# Editing an antibody against a MerR family regulator

The target was a bacterial MerR family transcriptional regulator, possibly a single domain of it. Its site was a largely helical surface with adjoining strand and loop residues.

Target sequence: MKKYFTIGETAALLGVSTQTLRFYDKKSILKPGYTDNENGYRYYTFEQFHYIDRIKYLQKMNMSLSDIKTIMESGDKIN

Starting antibody Fv: VH: EVQLQESGPSLVKPSQTLSLTCSVTGDSITNNPWSWIRKFPGNKLEYMGYIDPEGDSEYHPSLKSRISITRDTSKNQYYLQLNSVTTEDTATYYCASGDVFVWGAGTTVTVSS VL: DIVLTQSPATLSVTPGDSVSLSCRASQSIGSSLHWYQQKSHESPRLLIKYASTLESGIPSRFSGSGSGTDFTLSINSVETEDFGMYFCQQNMAELFTFGGGTKLEIK

This is the structural model for those sequences.
Amino acid sequence: MKKYFTIGETAALLGVSTQTLRFYDKKSILKPGYTDNENGYRYYTFEQFHYIDRIKYLQKMNMSLSDIKTIMESGDKIN
Amino acid sequence: EVQLQESGPSLVKPSQTLSLTCSVTGDSITNNPWSWIRKFPGNKLEYMGYIDPEGDSEYHPSLKSRISITRDTSKNQYYLQLNSVTTEDTATYYCASGDVFVWGAGTTVTVSS
Amino acid sequence: DIVLTQSPATLSVTPGDSVSLSCRASQSIGSSLHWYQQKSHESPRLLIKYASTLESGIPSRFSGSGSGTDFTLSINSVETEDFGMYFCQQNMAELFTFGGGTKLEIK
């Protein structure tokens, strides 16, 4: 059974804002595991937490968002 | 320790454009989304919109036709423009970071003849 | 839009009283509810984040509870510096919204 976390739970656990997570989704840097079609609420899986940490780290190291996006897209099929 | 400071005129005439500046220290404005929030007389708070790390902005639906949020990364500043103001736009304007917000000091703008 | 309804609008108390302030959401927001205090001529000050987490530097007489649609801010033994406005805010939906506020005033 796959456990989902709300965008708020994810943000709180990882020390990011919900706006940062929405930005990652809108720019296709990291899509939520599930988005509710009726209310638009975003949900994340535990497996995604290390990707979120990595994106934040790369941003702090001044990697461009386009380079970060490319790295994340090439890793889409990691499972 | 991010600090945000609003600046701009305290009085604007009806039908004119309200223009405010937020000066950010302690972080680069390309690292996070940055917001504008206002508080009306009577203590009603309204989220106005934000500018994202790539410079794209999103706005409250009620303001879309007359609001613009822009930035200058070389000055580490972002801006609010609100066109065609009326007395109903009289408020204290805050810049803000995050969404469990870190708030700027606030600047009161009165729209009056 | 997620409407946050705060009650009561005004709460008149004597220092030393314990009080509870209510915030009710128009739809479930999980625990994505935050509480701010705002005194005259100051910026809002974060008290409680994510329903129940006390922000660093905030006195332990403040506490928050609730989830889903019903949330409570409690102040155990109100002190004179606690008088002012209290707002709730949600960040579950992309369009962030605030409650109408509760004024805590001296009786």

Antibody residues carry HC (heavy chain) or LC (light chain) and are numbered sequentially along each chain; unlabelled residues are the target's. Initially, the HC covered Thr18, Gln19, Phe23, Lys26 and Lys27, while the LC reached Thr6, Arg22 and Tyr41. All structures and shifts in binding came from computation, not experiment.

## 1. LC Ser32Arg + LC Tyr50Gly + LC Asn91Gly

The calculation strongly disfavored this candidate relative to the start, the first working design. LC Tyr50 had rested against Gly8 and Ala12, and the LC Asn91 backbone had hydrogen-bonded to Arg22. No reliable pose emerged; the glycines may have removed packing and loosened the loops.

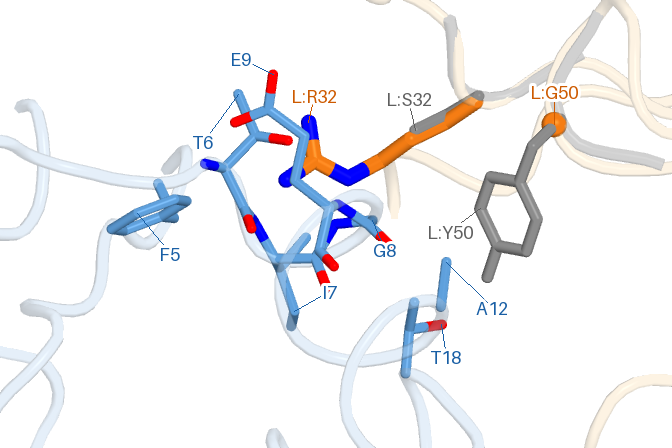
LC Ser32Arg + LC Tyr50Gly overlaid on the earlier pose near Gly8 and Ala12, with old side chains gray, new ones orange and target residues blue. Only one of the repeated predictions is pictured each time, with dashes for its possible hydrogen bonds; some don't hold up in repeat predictions, and the text doesn't count them.

## 2. HC Pro33Ile + HC Glu54Tyr + HC Asp99Trp

These edits were expected to hurt badly. The complex could not be modelled confidently, but tyrosine could not preserve HC Glu54's salt bridge to Lys27, and tryptophan perhaps crowded Thr18, the hydrogen-bond partner of HC Asp99.

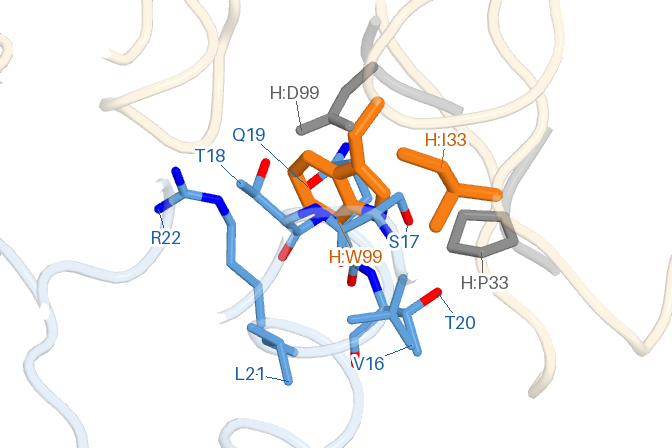
HC Asp99Trp + HC Pro33Ile overlaid on the earlier pose near Thr18 and Gln19.

## 3. HC Asp56Asn

This candidate was a poorer predicted binder. The CDR-H2 aspartate had formed a salt bridge with Lys27, which the similarly sized but neutral asparagine only grazed, suggesting that charge mattered.

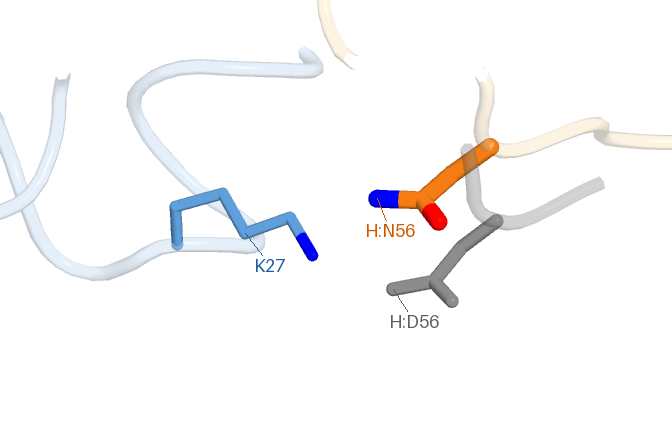
HC Asp56Asn beside Lys27.

## 4. HC Pro53Met + LC Met92Glu + LC Ala93Arg

The calculation disfavored this combination. HC Met53 added packing on Thr20 and LC Arg93 hydrogen-bonded to Tyr41, while LC Glu92 traded packing against Thr6 and Tyr41 for a bond to the Gly8 backbone. Losses elsewhere, including HC Asp52's salt bridge to Lys27, may have outweighed the gains.

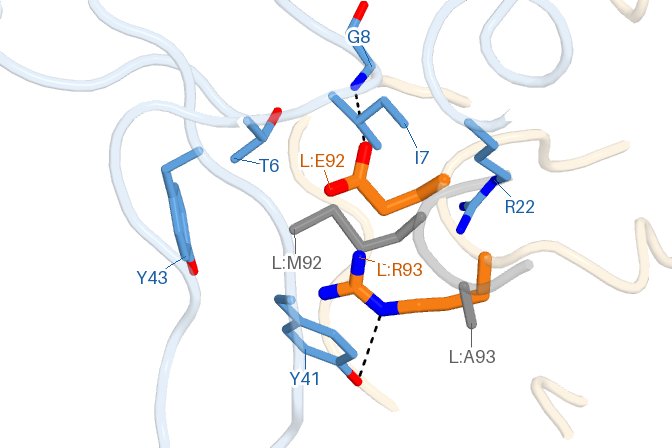
LC Met92Glu + LC Ala93Arg near Thr6, Gly8 and Tyr41.

## 5. HC Asp52Tyr + LC Ile29Leu + LC Ala93Tyr

A much poorer predicted binder resulted, with no trustworthy pose. HC Asp52 had lain against Phe23 and paired with Lys27, so a bulky neutral ring there was one plausible cause.

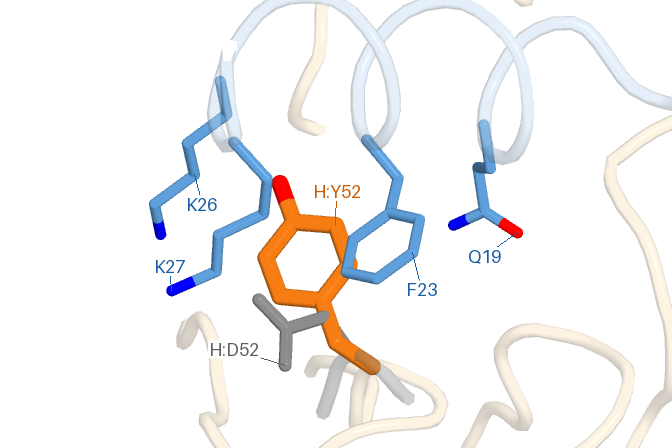
HC Asp52Tyr near Phe23 and Lys27.

## 6. HC Asp56Ile

This edit was expected to hurt. Like asparagine, isoleucine gave up the salt bridge and scarcely reached Lys27. Neither a polar nor a hydrophobic substitute appeared to compensate for the missing charge.

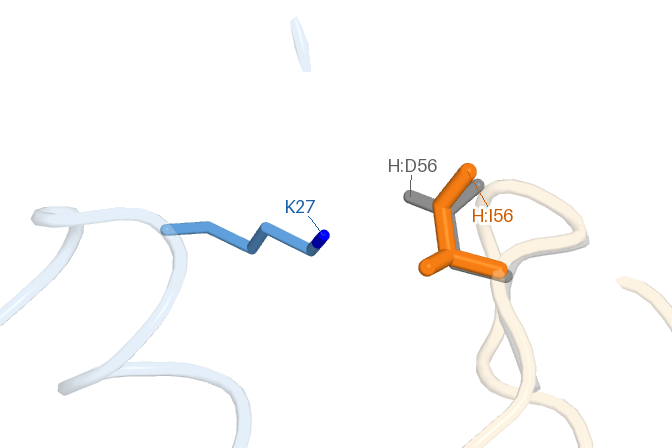
HC Asp56Ile beside Lys27.

## 7. HC Tyr50Thr + HC Asp99Asn + LC Ser28Arg

This set was heavily disfavored by the calculation, and its placement was uncertain. HC Tyr50 had contacted Gln19 and hydrogen-bonded to Lys26, a span probably beyond threonine, though the other edits could have contributed.

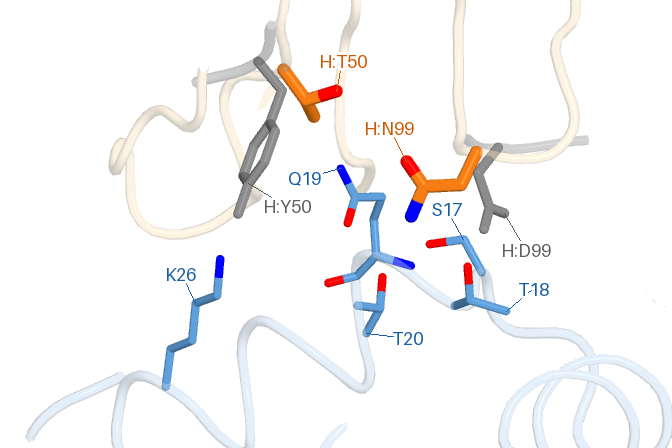
HC Asp99Asn + HC Tyr50Thr overlaid on the earlier pose near Thr18, Gln19 and Lys26.

## 8. LC Ala93Arg

Tried alone, this edit gave a poorer predicted binder. The CDR-L3 alanine had only brushed Arg22 and Tyr41, whereas arginine packed against Tyr41 and hydrogen-bonded to the Asn39 backbone. These added contacts did not explain the decline.

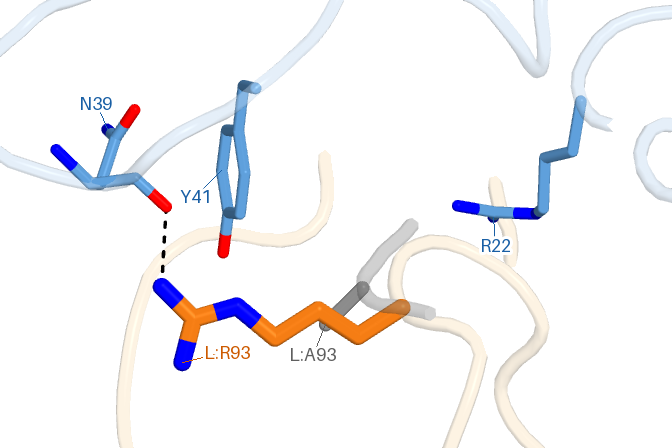
LC Ala93Arg near Arg22, Asn39 and Tyr41.

## 9. LC Gly30His

The calculation favored this edit, and it entered the working design. The CDR-L1 glycine had made no lasting target contact, while histidine settled against Thr6. Its ring probably extended the interface into previously unused space.

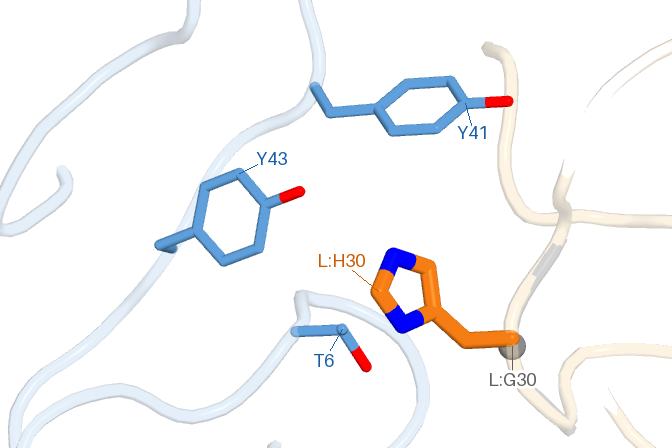
LC Gly30His near Thr6, Tyr41 and Tyr43.

## 10. HC Pro53Leu + HC Asp99Ser + LC Ser32Asp

Predicted binding stayed about level, and the edits were not kept. HC Leu53 still touched Phe23, and LC Asp32 gained a hydrogen bond to Thr6. HC Ser99 held the Thr18 backbone but lost the bond to its side chain, so gains and losses may have cancelled.

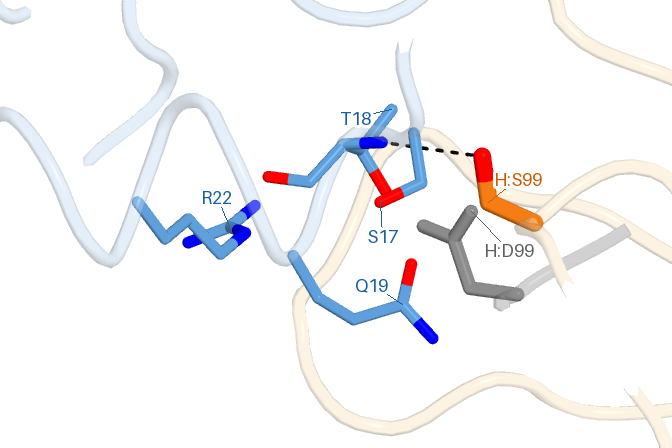
HC Asp99Ser near Ser17, Thr18 and Gln19.

## 11. HC Tyr50Phe + LC Asn91Gln + LC Phe96Trp

This candidate was expected to make little difference, leaving the working design unchanged. Both new aromatic rings still lay against Gln19. Hydrogen bonds to Lys26, Arg22 and Thr18 disappeared, perhaps offset by a salt bridge gained between LC Glu94 and Arg42.

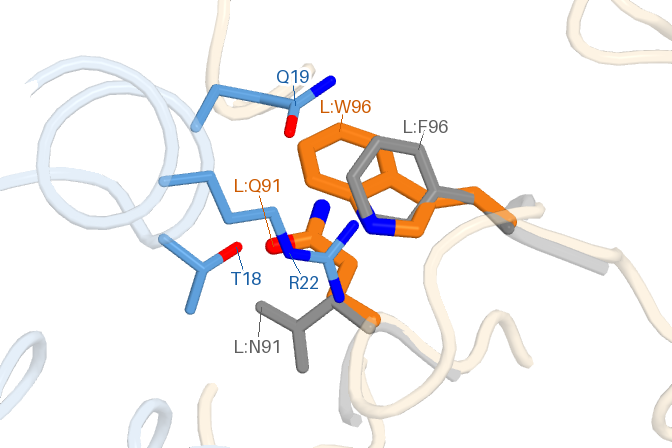
LC Phe96Trp + LC Asn91Gln near Thr18, Gln19 and Arg22.

## 12. HC Asp56Asn + HC Gly98Thr + LC Ile29Trp

The calculation sharply disfavored these edits and yielded no dependable pose. Besides again removing a charge facing Lys27, they added bulk near Ser17, Gln19 and Tyr41, where room may have been limited.

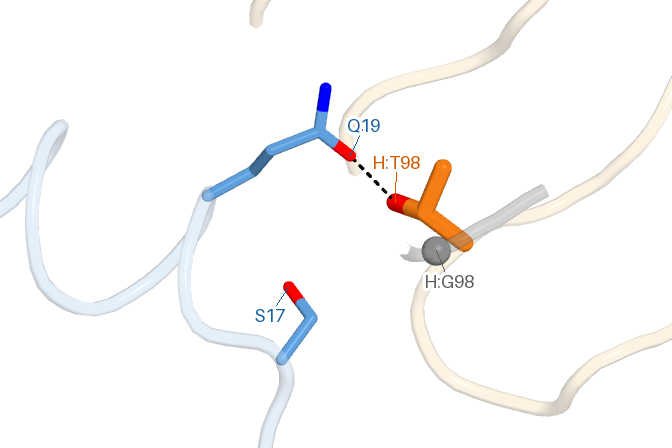
HC Gly98Thr near Ser17 and Gln19.

## 13. LC Ile29Val + LC Met92Ile + LC Phe96Tyr

This candidate was a better predicted binder and became the working design. LC Tyr96 kept the ring against Gln19 and added a hydrogen bond to Thr18, a natural partner for its hydroxyl. LC Ile92 retained Thr6 and Tyr41 but lost Ile7, and LC Val29 remained peripheral. The hydroxyl was a plausible contributor, although no candidate isolated it.

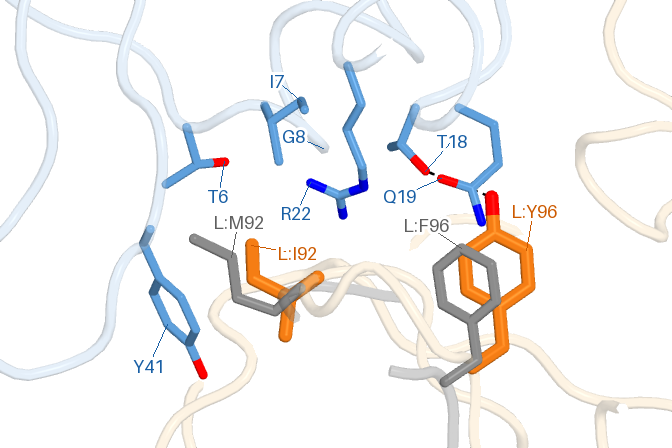
LC Met92Ile + LC Phe96Tyr near Thr6, Thr18, Gln19 and Tyr41.

## 14. LC Ser32Lys + LC Tyr50His + LC Glu94Pro

These edits were expected to hurt greatly and were dropped. LC Glu94 had paired with Lys26 and bonded to Gln19 through its backbone. With no credible pose, proline's lack of both charge and a backbone NH remained only a possible explanation.

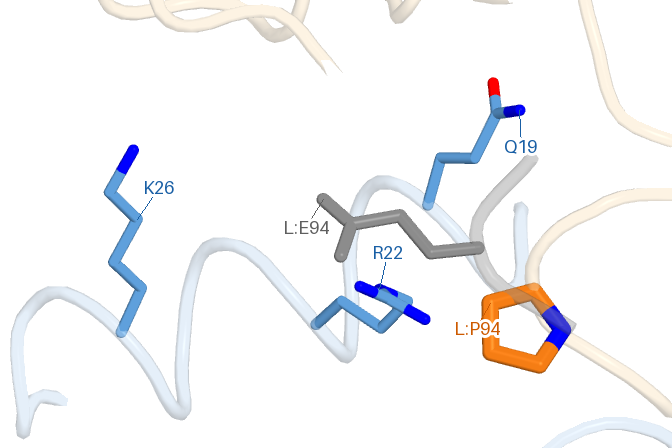
LC Glu94Pro near Gln19, Arg22 and Lys26.

## 15. LC His30Gly + LC Ile92Met + LC Tyr96Phe

Restoring these starting residues produced a far poorer predicted binder than the working design. LC His30's packing against Thr6 and Tyr41 vanished, as did LC Tyr96's bond to Thr18, while LC Met92 made the same contacts as isoleucine. This supported keeping the earlier edits as a group.

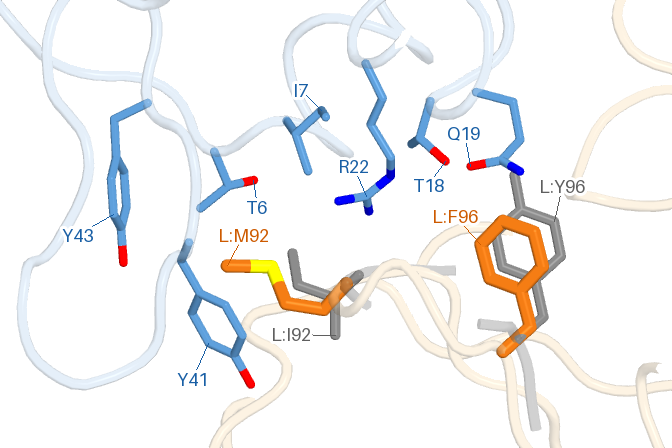
LC Ile92Met + LC Tyr96Phe near Thr6, Thr18, Gln19 and Tyr41.

## 16. HC Asn31Leu + HC Val100Pro + LC Leu95Asn

This combination was favored by the calculation and carried forward. HC Leu31, like asparagine, only skimmed Gln59 and Lys60, and the other positions had no persistent target contact before or after. Elsewhere, HC Glu58 gained packing against Lys26 and LC Asn91 against Thr18, while HC Tyr50 lost its bond to Lys26. Direct contacts did not explain the gain, which may have reflected altered loop shape.

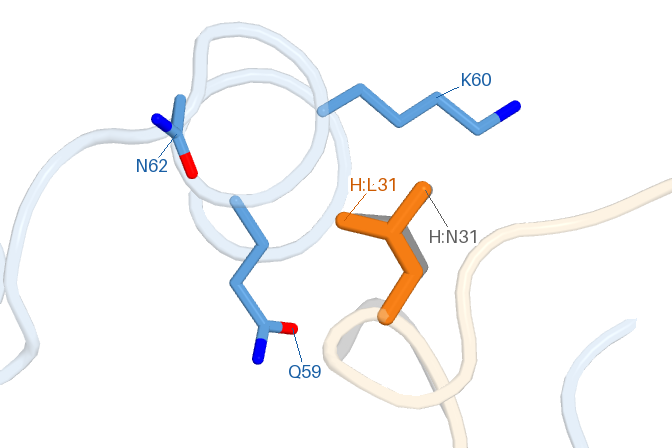
HC Asn31Leu near Gln59 and Lys60.

## What the predictions favored

Candidate 16 was the best overall and a far better predicted binder than the start. It combined the edits of candidates 9, 13 and 16.

Final sequence: VH: EVQLQESGPSLVKPSQTLSLTCSVTGDSITLNPWSWIRKFPGNKLEYMGYIDPEGDSEYHPSLKSRISITRDTSKNQYYLQLNSVTTEDTATYYCASGDPFVWGAGTTVTVSS VL: DIVLTQSPATLSVTPGDSVSLSCRASQSVHSSLHWYQQKSHESPRLLIKYASTLESGIPSRFSGSGSGTDFTLSINSVETEDFGMYFCQQNIAENYTFGGGTKLEIK

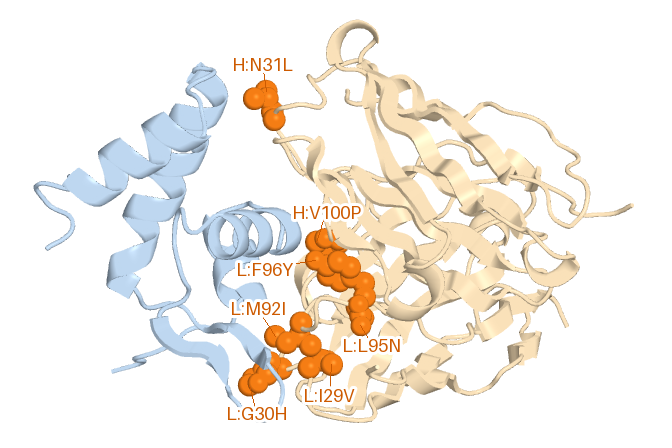
The final complex, with the target pale blue, the antibody pale orange and side chains differing from the start as orange spheres.

The predictions favored acidic side chains facing the target's lysines: HC Asp52, HC Glu54 and HC Asp56 at Lys27, and HC Glu58 and LC Glu94 at Lys26. Of these, only HC Asp56 was tested alone. Around Thr18 and Gln19, the preferred design combined aromatic packing from HC Tyr50 and LC Tyr96 with hydrogen bonds from HC Tyr47, HC Asp99 and LC Tyr96, which also reached Arg22. At Thr6 and Tyr41, histidine was favored over glycine at LC position 30, alongside a hydrophobic residue at LC position 92.

The calculations argued against neutralizing HC Asp56 or placing arginine at LC position 93, despite its extra contacts. More tentatively, since the evidence came from combined edits, they discouraged bulky rings in place of interface acids, small residues in place of HC Tyr50 or LC Tyr50, and proline in place of LC Glu94.